# Mutating a nanobody against arsenate reductase

The target is arsenate reductase from Rhodobacterales: MKIYGLKNCDTCRKALKSMEGSLMVDIRTDGMPEGLLEQAYAQFGSKLLNTRSTTWRGLSEEERGGEPLALLRAHPALMKRPLIERDGELFLGWDQNTRAALGVS

The starting binder is a nanobody of 120 residues: DVQLVESGGGLVQPGGSLRLSCAASGDVVDFDAMGWYRQAPGKQRELVATIFDEGRIKYADSVKGRFTISRDNAKNTVYLQMNSLRPEDTAVYYCNAAIDRDNDTIIEYWGQGTLVTVSS

Folding the sequences together gives this model.
């Protein structure tokens, strides 16, 4: 099981601590496996894009109107986190529904 | 915990230059953004320049072409080279650093400020 996120992300650290045997992948330094971002975008759509992030605030109006998947490829920190992969299934965030689906309270 | 310490402010004549430095100390080394804000007496604090973790830079229109922000990641330090200074650049300059803690939460750190006075 892998947790894709950022080391400074509080929710990512909570997920890592709650799921024994999981591995955290820092998307800024380690990147994501080829095809995983596309799979996540296909499943979550625009929900994957974090428009409240500091990275989003730094984009121009023209860039913000661009293709979301292209933006996510260019700026990994725009991806909402954590993105959790378990046995080929993807989960986004760490809300109560996600915790229940992963068997965590 | 994180501390930001500014230095390099002072008195300078119009047309002159100053270089501001802001050193970050503590356990946080991967800020999502670092930058500079300024506040003149009786005015709101305004953005001057920001450098993001992926290297993108944003400047206020009023300083474009005159100010240059740069970062030394090994020292967790951000610099502001201020050239062609004008009296309207007179302000307290604050270092800022930001971390996206969660999808909905940004944590910001601020320095104590360093005064820049541009006067004849």

The site spans the target's L6–R13 and N50–L59 stretches, together with R28, H75 and R81. It is rich in arginine: target R28, R52, R57 and R81 all begin in salt bridges with acidic residues from the binder's three loops, CDR1, CDR2 and CDR3. Numbering is sequential along each chain, and residues belong to the binder unless marked as the target's.

The effect of each sequence change is inferred from a model, so structures and outcomes alike are computed rather than measured. Each step mutates the parent sequence, meaning the best design so far, and is compared with it.

## Contacts across the three loops

Step 1. The pair R101W and D104E, within CDR3, is predicted to favor binding to the target. W101 keeps the arginine's packing and backbone hydrogen bond with target D10, while E104 keeps the packing and salt bridge with target R52. Elsewhere, E54 loses a hydrogen bond to target H75. These contacts do not explain the gain. Both mutations are carried forward.

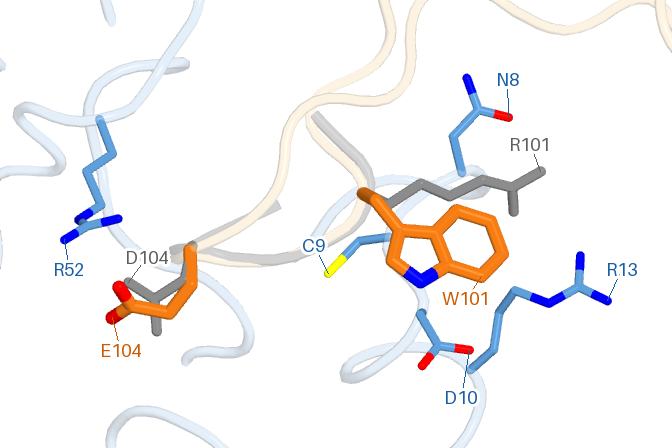
R101W and D104E near target D10 and R52, with old side chains in gray, new ones in orange and target residues in blue. These views use one predicted model apiece and draw its polar contacts as dashes; the description keeps to bonds found in a majority of the models.

Step 2. D32N with E54M, set against the parent sequence, gives a predicted tie. In CDR1, N32 gives up the salt bridge to target R28 for a hydrogen bond to target N8, and in CDR2, M54 rests against target A77. D30 now pairs with target R28, which may compensate for the lost bridge. The parent sequence stays.

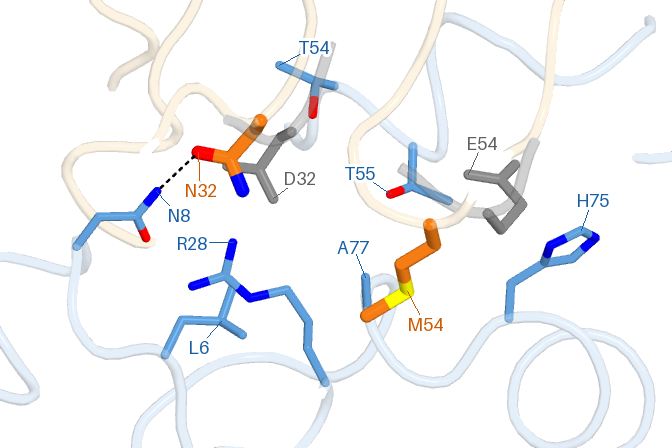
D32N and E54M with target N8, R28, T54 and A77.

Step 3. F31S and F52H are evaluated together for their effect on binding, and the prediction is neutral. Position 31 only grazes target N8 with either side chain. F52 lies against target T54 and G58, whereas H52 both packs and hydrogen bonds with target T54 and T55. A polar ring thus seems acceptable beside these threonines, but neither mutation is kept.

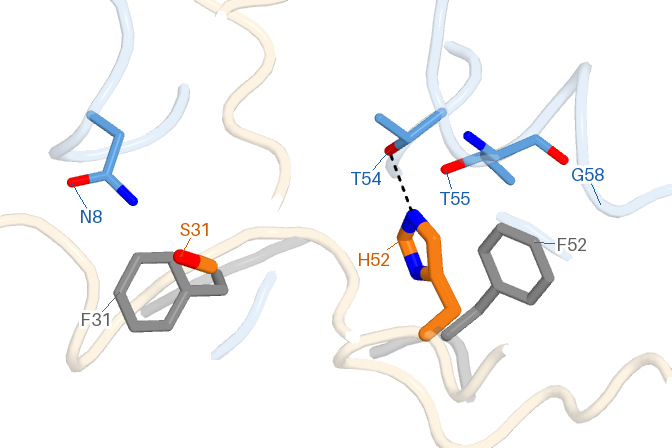
F52H and F31S with target N8, T54, T55 and G58.

Step 4. The D102L and E104Y variant is assessed next, and its predicted binding is far weaker than that of the parent sequence. D102 has little contact with target T11, but E104 forms a salt bridge with target R52 that tyrosine cannot make. That loss is a plausible cause, although the variant has no reliable pose to inspect. Both mutations are discarded.

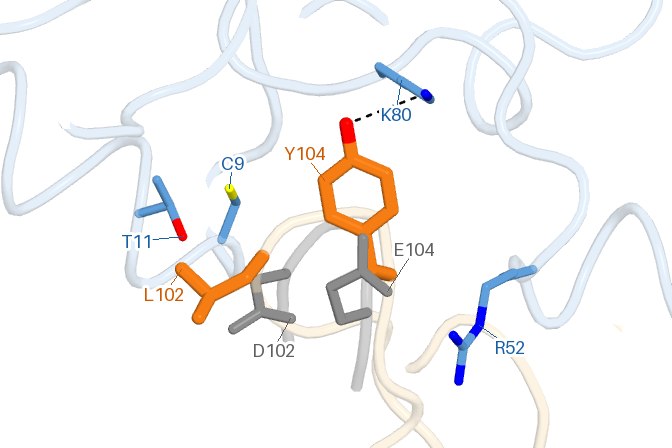
E104Y and D102L with target C9, T11, R52 and K80.

Step 5. The modelled interaction of the R56Y and I106D variant loses much of the parent sequence's strength. In the parent, R56 lies against target G58, and I106 against target S53 and T54. The variant cannot be placed with confidence. Aspartate may be a poor substitute for the nonpolar packing of isoleucine, but the tyrosine could also contribute, and neither is retained.

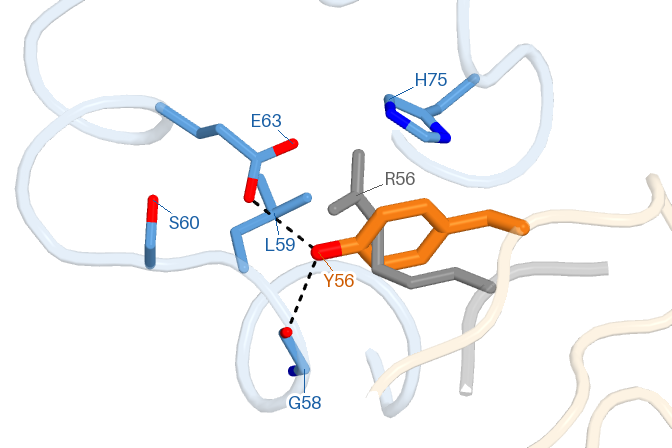
R56Y with target G58, L59, E63 and H75.

Step 6. If we introduce N103P and E108D, what we expect to see is tighter binding. N103 touches target K80 and hydrogen bonds to the backbone of target R81; P103 instead packs against that arginine and makes a backbone hydrogen bond to target N50. D108 forms a salt bridge with target R57, where E108 has no steady partner in the parent. Meanwhile, D53 switches from target R28 to target K7. Proline may stiffen CDR3 in a useful shape, but its share cannot be separated from that of the new bridge. Both mutations join the parent sequence.

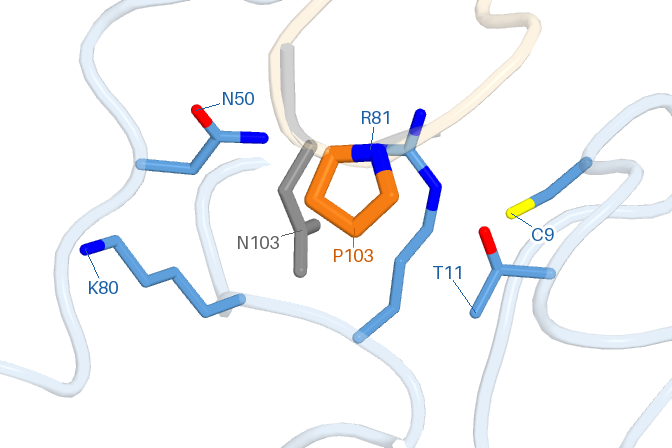
N103P with target N50, K80 and R81.

## CDR2 and the middle of CDR3

Step 7. The pair R56L and D100Q is predicted to strongly disfavor binding. R56 simply leans on target H75. D100, by contrast, nestles against target L6, S53 and T54, pairs with target R28, and hydrogen bonds to both the backbone and side chain of target T54. Glutamine is longer and uncharged, so it may disrupt this network, though no dependable pose emerges to show it. The parent sequence stands.

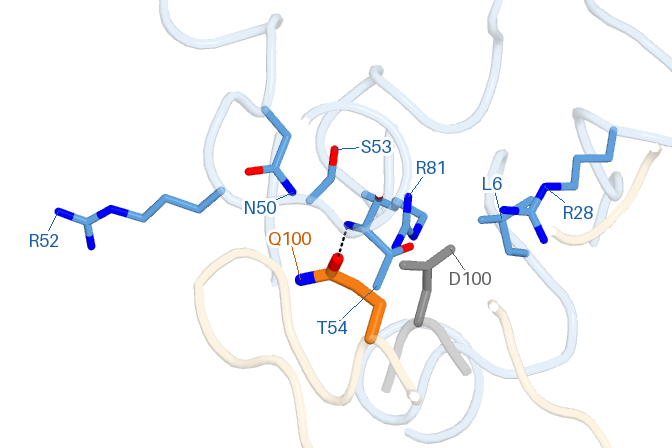
D100Q with target L6, R28, S53, T54 and R81.

Step 8. When D53N with R56L is compared with the parent sequence, the predicted advantage goes to the variant. L56 keeps the contact with target H75. N53 loses the salt bridge to target K7 and only brushes the surface, while D32 gains packing against target R28. The contacts offer no clear reason for the gain. Both mutations are kept, and the tolerance of L56 here points to D100Q as the likely problem in step 7.

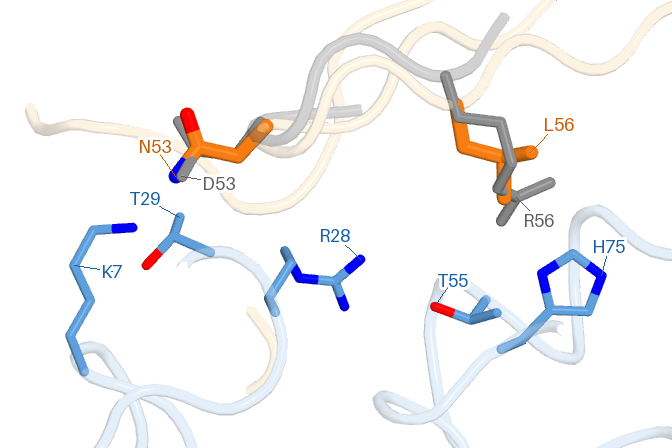
D53N and R56L with target K7, R28, T29 and H75.

Step 9. F52L and D102R are evaluated together, and the computed effect on binding is unfavorable. L52 still contacts target T54 and T55. R102 gains a salt bridge to target D10 but brings its positive charge close to target K14, and K58 loses its bridge to target E63. Repulsion or the missing aromatic ring may outweigh the new ion pair. Neither mutation is adopted.

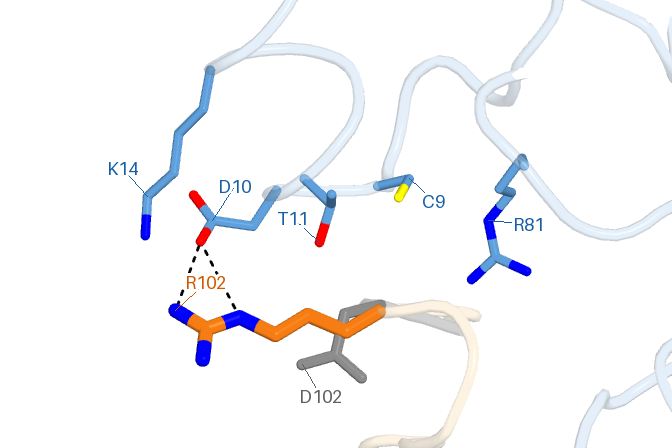
D102R with target D10, K14 and R81.

Step 10. For the D100N and W101I variant, predicted binding is far weaker than that of the parent sequence. I101 preserves the backbone hydrogen bond and packing with target D10. N100 still hydrogen bonds to target T54, but loses the salt bridge with target R28 and the packing against target L6 and T54. Since asparagine is close to aspartate in size, charge may matter here, although removing the tryptophan ring could also be costly. The pair is dropped.

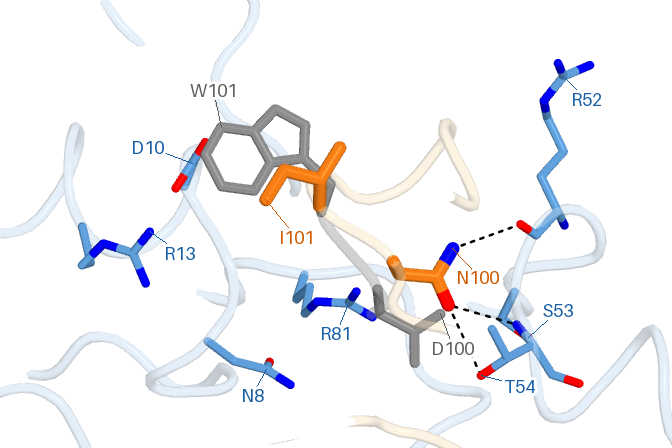
D100N and W101I with target D10, R52, S53 and T54.

Step 11. The interaction made by the E54G and W101G variant is predicted to lose a great deal of strength. Glycine removes both the acid that pairs with target R28 and the ring at the position that packs against target D10. It may also loosen both loops. With no trustworthy pose, these effects cannot be told apart, and the parent sequence is unchanged.

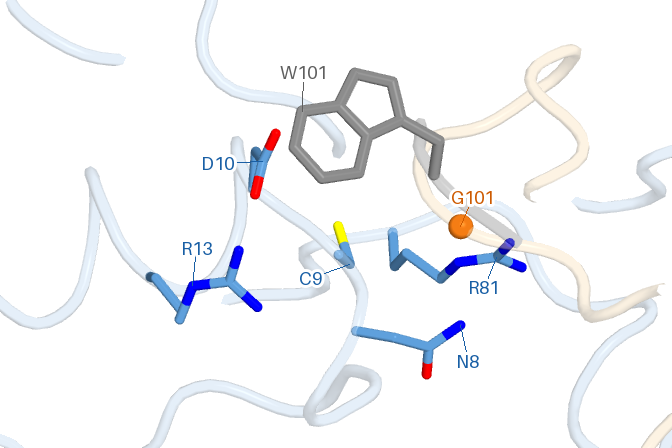
W101G with target N8, C9, D10 and R13.

Step 12. If we introduce N53Q alone, the model predicts tighter binding. N53 only skims target K7, R28 and T29, whereas Q53 packs against target R28; A33 also gains contact with target T54. The extra methylene probably lets the same amide chemistry reach the arginine. Here the gain belongs to a single mutation, which is carried forward.

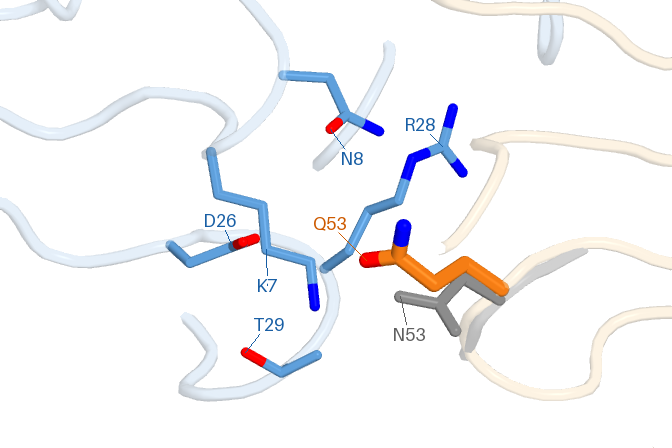
N53Q with target K7, R28 and T29.

Step 13. The pair F52L and E54D, within CDR2, is predicted to disfavor binding heavily. L52 holds on to target T55 but loses target T54, and the shorter D54 no longer packs or forms a salt bridge with target R28. The links from Y37 to target R57 and from K58 to target E63 also disappear. Reduced reach may be responsible, though step 2 suggests that an acid at position 54 is not needed in every background. Both mutations are set aside.

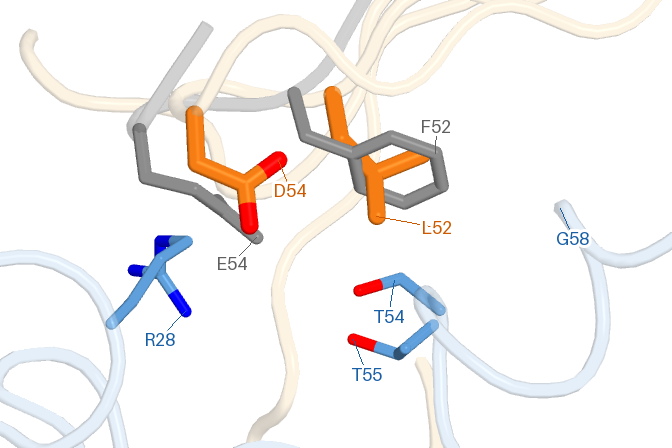
F52L and E54D with target R28, T54 and T55.

## The surface around target T54, R57 and R81

Step 14. N96K with D108F, set against the parent sequence, leaves a large predicted advantage with the parent, which is retained. N96 sits at the edge of target R57, and D108 forms a salt bridge with it. The variant has no convincing pose, but removing an acid while adding a positive charge near the same arginine is a likely electrostatic penalty.

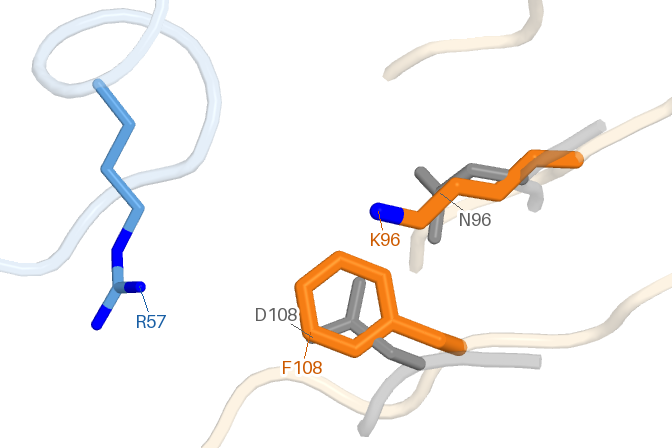
D108F and N96K with target R57.

Step 15. P103Y is evaluated alone, and the prediction for binding is strongly unfavorable. Y103 keeps the backbone hydrogen bond to target N50 but loses the packing against target R81. Proline's compact ring or its restraint on the backbone probably suits this spot better than a bulky aromatic group does. P103 stays.

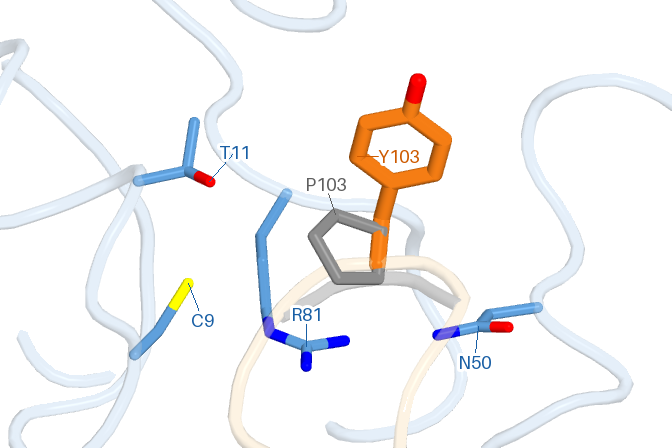
P103Y with target C9, T11, N50 and R81.

Step 16. The N96R and I106R variant is assessed here, and its computed binding is far weaker than that of the parent sequence. I106 lies across target R52, S53, T54 and R57, and N96 is also near target R57. Two new arginines would plausibly crowd this already positive patch and be repelled by it, although no reliable pose confirms this. Neither is kept.

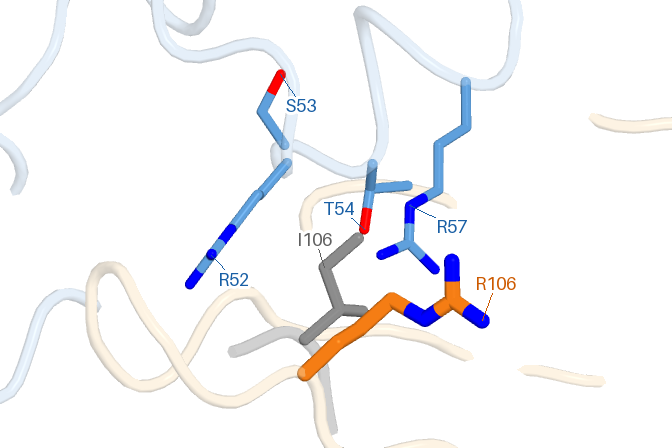
I106R with target R52, S53, T54 and R57.

Step 17. The modelled interaction of the F52N and D100W variant loses strength sharply against the parent sequence, and its placement is uncertain. Asparagine removes the ring that covers target T54 and T55. Tryptophan puts a large neutral group where a small acid links target R28 and T54. Either change could account for the loss, and both are rejected.

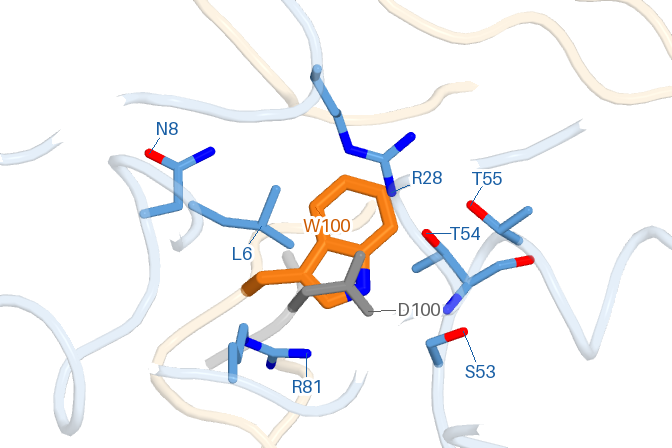
D100W, with the variant laid onto the parent's pose, near target L6, R28, T54 and R81.

Step 18. If we introduce F52Y and D100K, we expect much looser binding. Tyrosine only adds a hydroxyl to the ring beside target T54 and T55, whereas lysine reverses the charge near target R28 and R81. The reversal seems the likelier cause, but there is no dependable pose, and neither mutation is tested alone. The parent sequence remains.

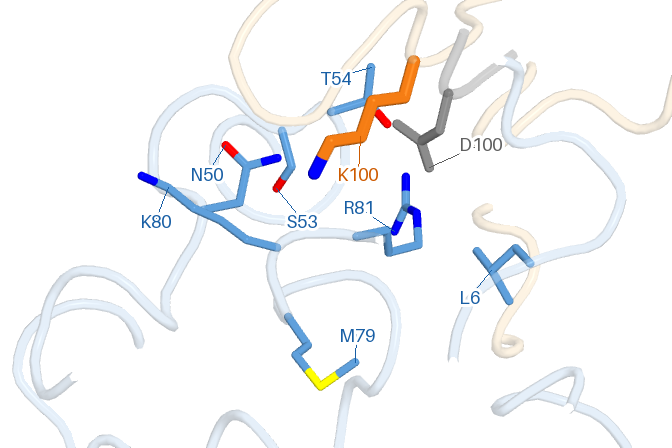
D100K with target L6, S53, T54 and R81.

Step 19. The pair D100Y and D108S, within CDR3, is predicted to greatly disfavor binding. It removes the acids that pair with target R28 and R57, respectively, and puts a bulky ring at the closely surrounded position 100. The variant cannot be positioned reliably, so blaming the lost bridges remains an inference. Neither mutation is carried forward.

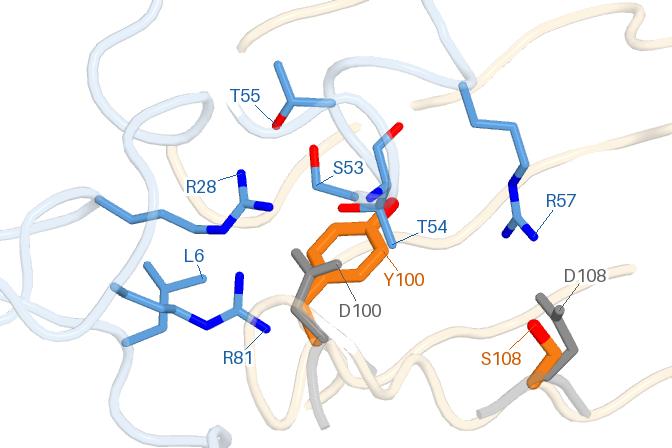
D100Y and D108S, with the variant laid onto the parent's pose, near target R28, T54, R57 and R81.

## The whole interface

The best design is the one produced in step 12: DVQLVESGGGLVQPGGSLRLSCAASGDVVDFDAMGWYRQAPGKQRELVATIFQEGLIKYADSVKGRFTISRDNAKNTVYLQMNSLRPEDTAVYYCNAAIDWDPETIIDYWGQGTLVTVSS

Relative to the start, it carries D53Q, R56L, R101W, N103P, D104E and E108D. Its predicted binding is far better, and its interface is modelled with confidence.

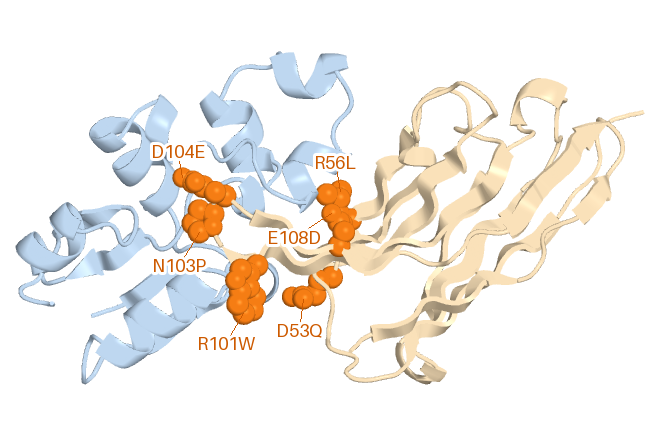
The whole final complex, with the target in pale blue, the binder in pale orange and side chains that differ from the start as orange spheres.

The predictions favor a binder that meets the target's arginines with acids: D32, E54 and D100 at target R28, E104 at target R52, and D108 at target R57. Aspartate at position 100 appears central, since it combines charge, hydrogen bonds and close packing. Every variant that replaces it fares far worse, though each also carries a second mutation.

Around these charges, the predictions favor side chains that pack well. Single mutations support glutamine over asparagine at position 53 and proline over tyrosine at position 103. Paired mutations suggest, less directly, a ring at position 52 against target T54 and T55, a nonpolar I106 beside target R52 and R57, W101 against target D10, and L56 against target H75.

The changes to avoid, on these predictions, are positive charge at positions 96, 100, 102 or 106, bulky rings at 100 or 103, loss of the CDR3 acids, and trimming of the side chains at 52, 54 and 101.